# Designing a minibinder for a Vibrio DUF2787 domain-containing protein

Target sequence: MPTLNFTSTSLPVSKQCHQLLSEHCQTLLTLNSLEATSQRLTICFRDKSYSAESGGCHPVEIGLNITNKANVTIIYITDFAYVGNHYPELKRHIDFDFSHQLYFTVEAGWQRIQPSGVDDLYRMWEQSFIKHVQNGEYDEIKAVL

Starting binder: MLSLEEGREIIKEFVEANRSKIGPGATVTEDELNRLASKMRSMDEIQIIPFLYALLAILSQYR

Backbone model:
Amino acid sequence: MPTLNFTSTSLPVSKQCHQLLSEHCQTLLTLNSLEATSQRLTICFRDKSYSAESGGCHPVEIGLNITNKANVTIIYITDFAYVGNHYPELKRHIDFDFSHQLYFTVEAGWQRIQPSGVDDLYRMWEQSFIKHVQNGEYDEIKAVL
Amino acid sequence: MLSLEEGREIIKEFVEANRSKIGPGATVTEDELNRLASKMRSMDEIQIIPFLYALLAILSQYR
Repeated sequence: MPTLNFTSTSLPVSKQCHQLLSEHCQTLLTLNSLEATSQRLTICFRDKSYSAESGGCHPVEIGLNITNKANVTIIYITDFAYVGNHYPELKRHIDFDFSHQLYFTVEAGWQRIQPSGVDDLYRMWEQSFIKHVQNGEYDEIKAVL
Repeated sequence: MLSLEEGREIIKEFVEANRSKIGPGATVTEDELNRLASKMRSMDEIQIIPFLYALLAILSQYR
């Protein structure tokens, strides 16, 4: 089983997060269904009981690019929440966009990842995310091509 | 210029003012509070509000 090598990011994505993502990439066959030089991959984390009424764990989507030499680049990390009073629907709630070096929150909109205060905020987000994965809060985790 | 303690108090007040949006279990540890308050001390006033809203979004991951 090949080791996946993550390229650097402008926020401090942990080795623990890299390990978690590696494990879920492999549940989808991906290394046998090679592409020419690169392939986009999305890992979706869902708490199926999450609803506008009851709350729960917000869904997470992580976009990756993986090469046939097992190099992985994280393109974005997106957290979703139900918004809207009349017909609530899942929408972007927070987004770390590594391709444009921006982050998003509903209240503030898009902001630059620099200045560096965002790295501490990212660590807090990631710590909670990993804890939720470890506690089984996401009862559906799918890697999709 | 904010002192570290003033920054800590601003964050604590902001979190409690928004408790209904983030839930009773979401907390900021003492170490996190110190690091965030220290970062706020170096920010222009217009940077502080988006920073606090980003904190709010992060604390509401489970709600």

All structures here are computer models, and every effect on binding is predicted from them rather than measured.

## The third helix and the tail

Q: The binder's Ile58, in its third helix, rests against target Ile94, Leu121, Met124 and Trp125. Will I58V let the binder engage the target more strongly?

A: Yes, more strongly, the prediction says, and this design becomes the current lead. Val58 keeps only Met124 and Trp125. Valine is one carbon smaller, so it may fit a crowded hydrophobic site with less strain.

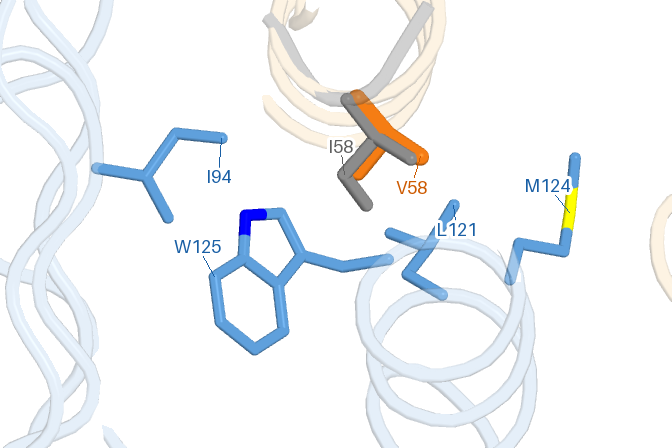
I58V, with the old side chain gray, the new one orange, and target Ile94, Leu121, Met124 and Trp125 blue. Each close-up shows one of several predicted models, with close polar atoms joined by dashes; a bond that most other predictions lack is treated as absent in the text.

Q: On the same helix, binder Leu55 lies against target Leu121 and Met124. Would you estimate that L55S improves, impairs or maintains binding?

A: It likely impairs binding greatly. The binder can no longer be placed reliably on the target. Small, polar serine probably leaves a gap in the hydrophobic core of the interface.

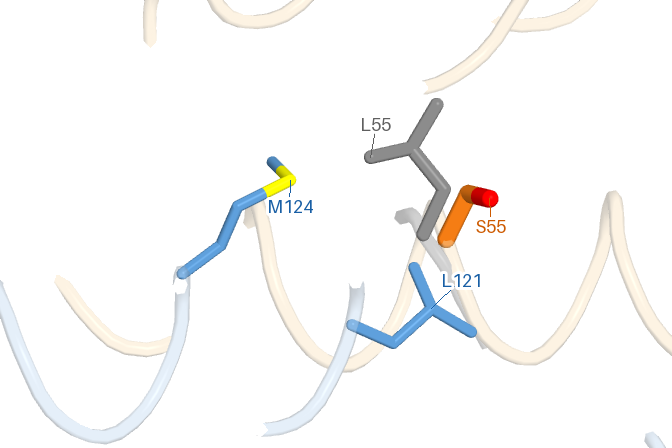
L55S beside target Leu121 and Met124.

Q: Tyr62, in the binder's tail, touches target Gly56, Cys57, His132 and Glu137. Can you tell whether binding gets worse or better with Y62G?

A: Most likely neither, so the lead keeps tyrosine. Gly62 only grazes target Gly56, Cys57, His58 and His132, which suggests the ring adds little overall.

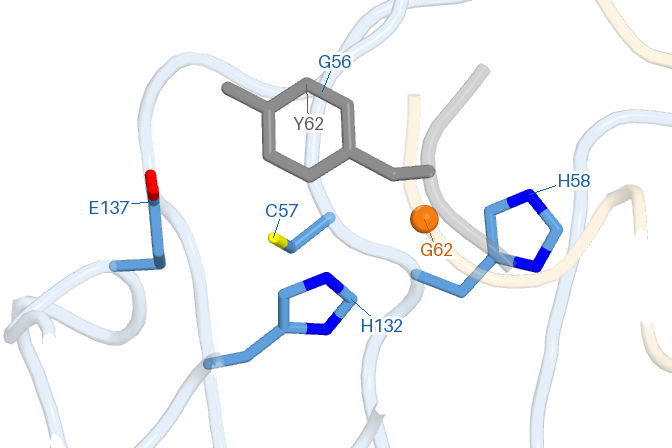
Y62G among target Gly56, Cys57, His58, His132 and Glu137.

Q: Binder Phe51, in the third helix, covers target Gly117 and Leu121. Could you say whether the binder attaches better after F51H?

A: No, it is predicted to attach less well. His51 retains Leu121 but loses Gly117. Its smaller, more polar ring may suit this nonpolar patch poorly.

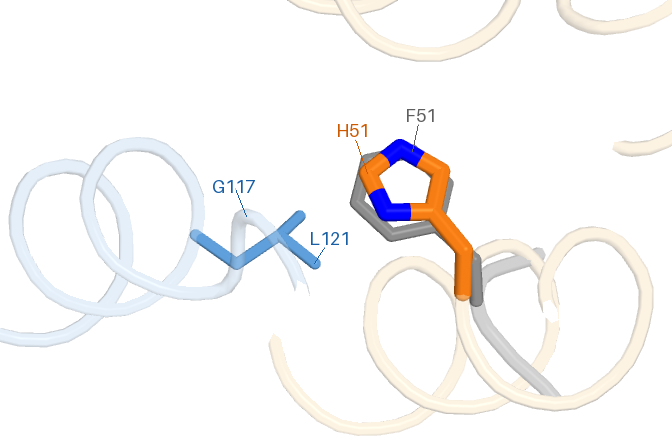
F51H beside target Gly117 and Leu121.

Q: Next door, binder Pro50 only brushes target Ala108 and Gln111. Will P50A make the binder engage more strongly?

A: Yes, more strongly in the model, and the swap joins the lead. Ala50 touches the same residues just as lightly. The gain may come from the backbone, since proline restricts its geometry and lacks an amide hydrogen.

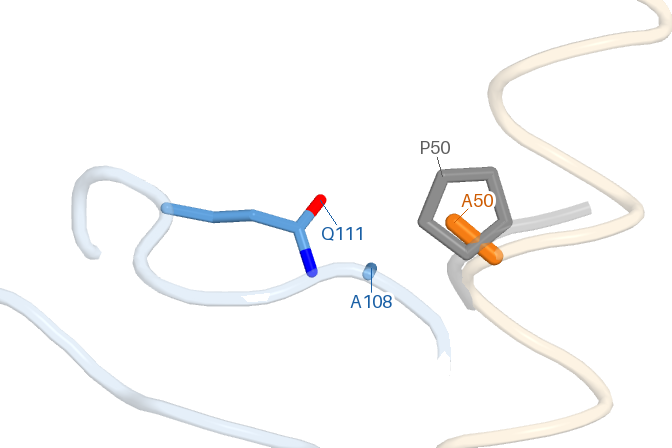
P50A near target Ala108 and Gln111.

## The binder's loops

Q: Binder Gly23 sits in a loop and makes no lasting contact with the target. Do you expect G23S to improve, impair or maintain binding?

A: It likely improves binding, so the current lead now carries I58V, P50A and G23S. Ser23 has no regular partner on the target either, and binder Leu36 loses its contact with target Met124. The contacts do not explain the gain, though serine might steady a flexible loop.

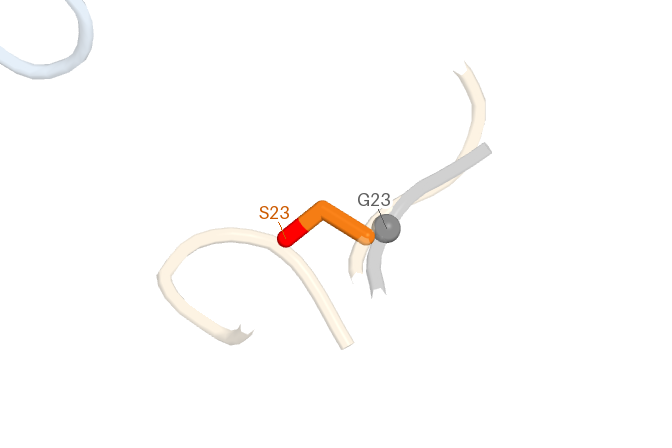
G23S, with no target residue near enough to draw.

Q: The backbone of Arg63, at the binder's tip, hydrogen-bonds to target His58 and to the backbone of target Gly56. Does binding get worse or better with R63P?

A: Worse, most likely. Pro63 leans on His58 without those bonds, and binder Tyr62 loses a hydrogen bond to target Glu137. Rigid proline cannot donate a backbone hydrogen bond and probably pulls the tail out of alignment.

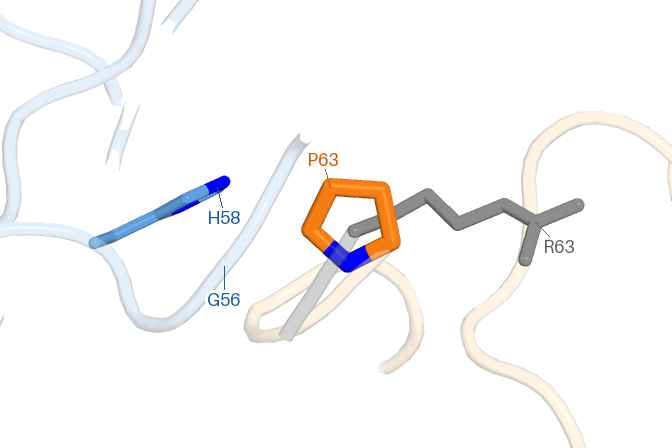
R63P beside target Gly56 and His58.

## The near end of the third helix

Q: In the current lead, binder Phe51 still covers target Gly117 and Leu121. Does the binder attach better after F51L?

A: No, it is expected to attach less well. Leu51 reaches both residues, so the contacts leave the loss unexplained. Hydrophobicity alone seems insufficient, and the broad, flat ring may matter.

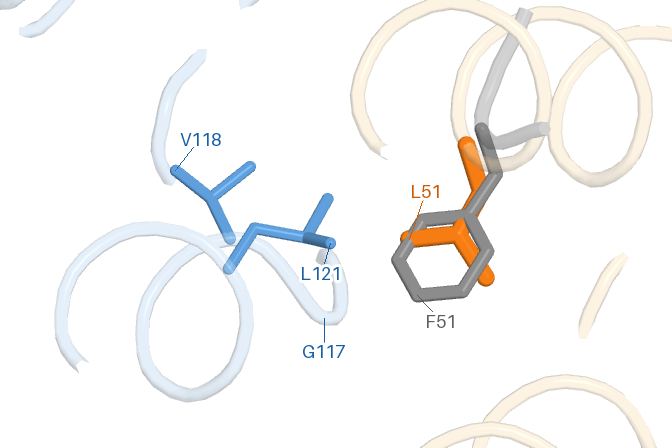
F51L with target Gly117, Val118 and Leu121.

Q: Binder Ala50 skims target Ala108 and Gln111. Will A50D let the binder engage more strongly?

A: No, about as strongly by prediction, and alanine stays. Asp50 settles against Ala108. That such different side chains fare alike suggests the earlier gain came from removing proline.

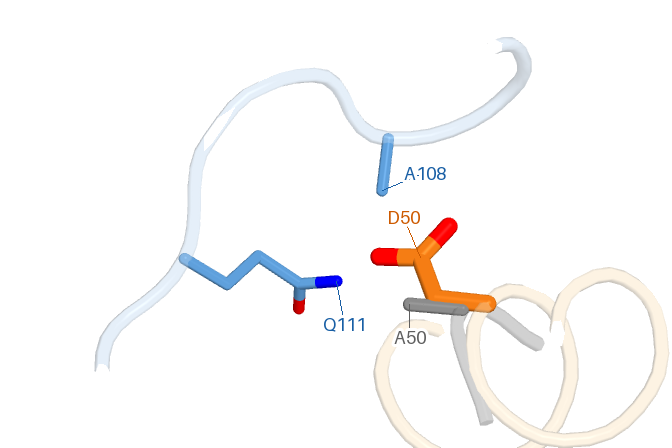
A50D near target Ala108 and Gln111.

Q: Binder Tyr53 lies against Glu107 in a target loop. Would you estimate that Y53E improves, impairs or maintains binding?

A: It likely maintains binding, and the lead is unchanged. Glu53 still touches Glu107, bringing like charges close, while binder Leu36 regains target Met124. Water may soften the repulsion here.

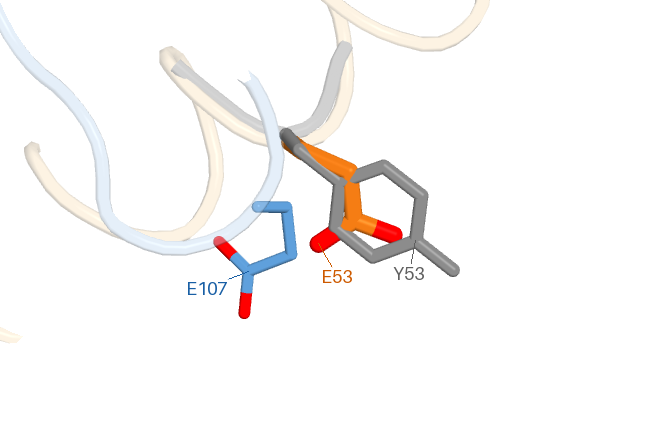
Y53E beside target Glu107.

## The tail and the two contacting helices

Q: Binder Tyr62 now hydrogen-bonds to target Glu137, besides touching it, Gly56, Cys57 and His132. Can you tell whether Y62G makes binding worse or better in this lead?

A: Most likely neither, and tyrosine stays. Gly62 makes only glancing contact with Gly56, Cys57 and His132, and binder Arg63 loses its bond to target His58. These interactions appear dispensable.

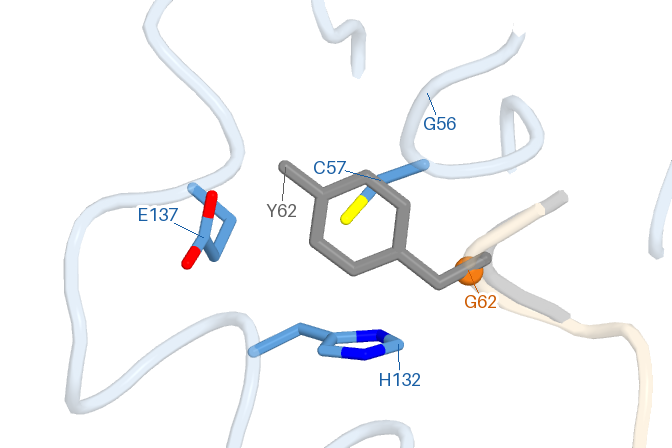
Y62G with target Gly56, Cys57, His132 and Glu137.

Q: Glu32, in the binder's second helix, rests on target Met124. Could you say whether the binder attaches better after E32H?

A: No, it attaches less well in the model. His32 also rests on Met124, so the contacts give no clear reason. Glutamate's charge or flexibility may be what is missed.

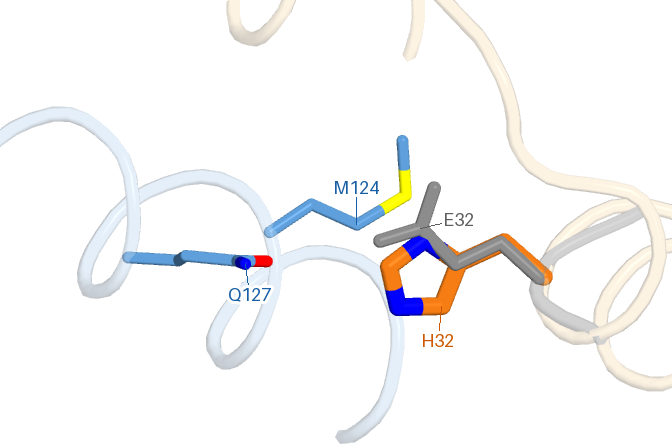
E32H near target Met124 and Gln127.

Q: Binder Tyr62 meets target Gly56, Cys57 and His132 and hydrogen-bonds to Glu137. Will Y62K let the binder engage more strongly?

A: No, the computed binding is about as strong, and the swap is not kept. Lys62 touches Cys57 and forms a salt bridge with Glu137, while binder Leu36 regains target Met124. The new charge pair may only repay the cost of displacing water.

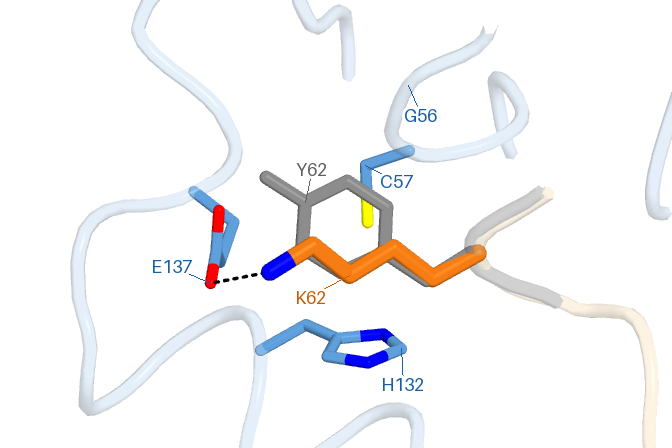
Y62K among target Gly56, Cys57, His132 and Glu137.

Q: Ala57, in the binder's third helix, sits against Ile94 on a target strand. Do you expect A57S to improve, impair or maintain binding?

A: It likely maintains binding, so alanine remains. Ser57 keeps Ile94, and binder Leu36 again picks up target Met124. Serine is probably small enough to occupy the same space.

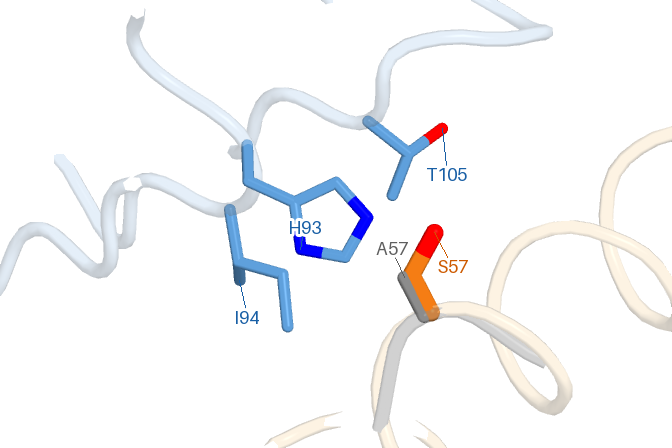
A57S with target His93, Ile94 and Thr105.

Q: Arg35, in the binder's second helix, lies against target Asp120 and forms a salt bridge with it. Does binding get worse or better with R35N?

A: Most likely neither, and the lead keeps arginine. Asn35 hardly reaches Asp120, while binder Leu36 regains target Met124. Binder Lys39, which pairs with target Asp119 and Asp120, may make the lost bridge redundant.

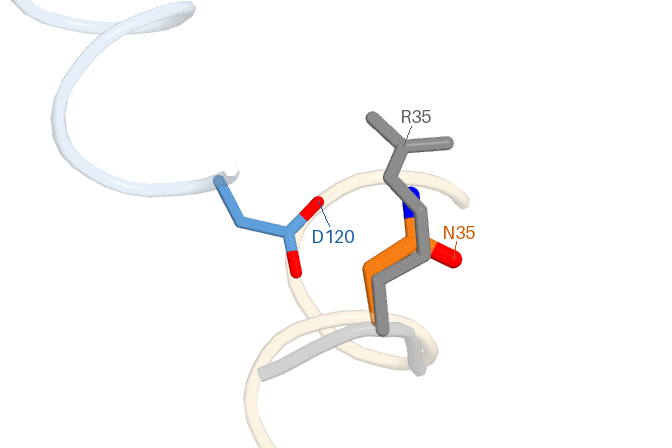
R35N beside target Asp120.

Q: Binder Glu32 contacts target Met124. Does the binder attach better after the charge reversal E32K?

A: No, it is predicted to attach far less well. The binder sits differently on the target, and Lys32 finds no stable partner. Together with E32H, this hints that negative charge matters here, although the Met124 contact does not show why.

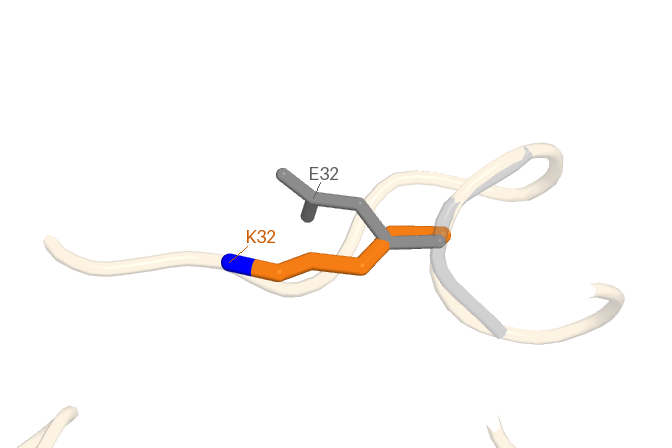
E32K, with the old binder overlaid on the new pose and no target residue close enough to draw.

## The third helix's aromatic residues

Q: Binder Phe51 lies over target Gly117 and Leu121. Will F51N let the binder engage more strongly?

A: No, less strongly by prediction. Asn51 keeps only Leu121, though binder Ala50 gains contact with target Gln111. Like histidine and leucine, asparagine probably cannot replace a large nonpolar ring.

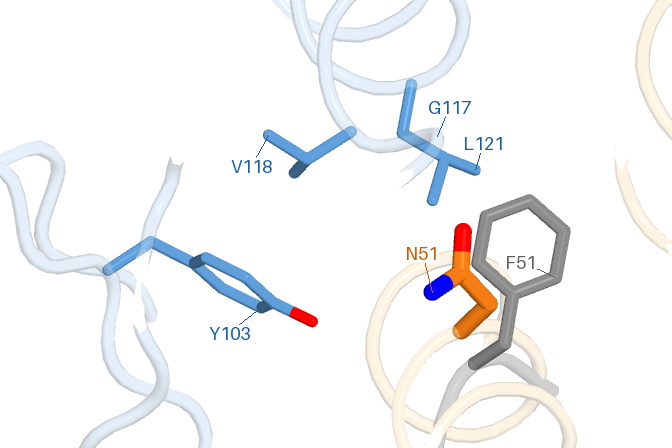
F51N with target Tyr103, Gly117, Val118 and Leu121.

Q: Binder Tyr53 leans on target Glu107. Would you estimate that Y53F improves, impairs or maintains binding?

A: It likely maintains binding, and the lead stands. Phe53 makes the same contact, so tyrosine's hydroxyl seems unnecessary.

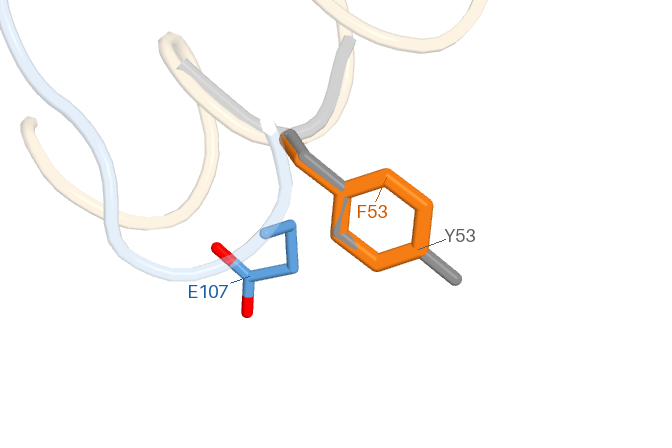
Y53F beside target Glu107.

## The whole interface

The best design carries G23S, P50A and I58V. It is predicted to bind far better than the starting binder, and its interface is modelled with confidence.

Best design: MLSLEEGREIIKEFVEANRSKISPGATVTEDELNRLASKMRSMDEIQIIAFLYALLAVLSQYR

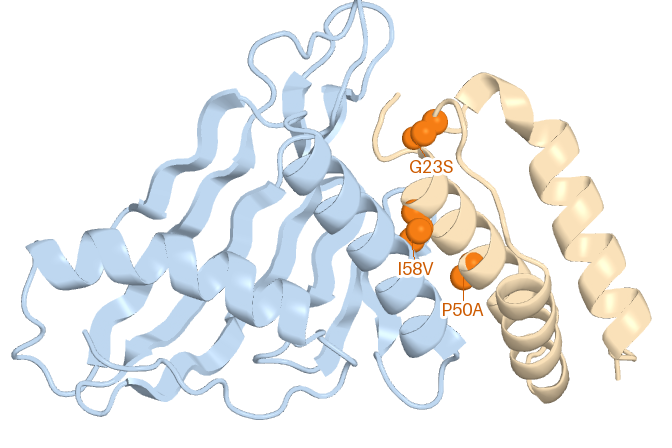
The final complex, with the target pale blue, the binder pale orange, and the G23S, P50A and I58V side chains as orange spheres.

The predictions favor a binder that covers target Gly117, Leu121, Met124 and Trp125 with well-fitted nonpolar side chains: phenylalanine at binder position 51, leucine at 55, and valine rather than isoleucine at 58. They also favor glutamate at 32, serine over glycine at 23, and a tail whose backbone can hydrogen-bond along target Gly56 to His58.

Binder positions 35, 53, 57 and 62 tolerate the swaps tried, and position 50 accepts alanine or aspartate. Binder Lys39 and Gln61 make polar contacts in both the starting and best models, but their importance is untested. The predictions argue against proline at binder positions 50 and 63, a small polar residue at 55, smaller or more polar side chains at 51, and histidine or especially lysine at 32.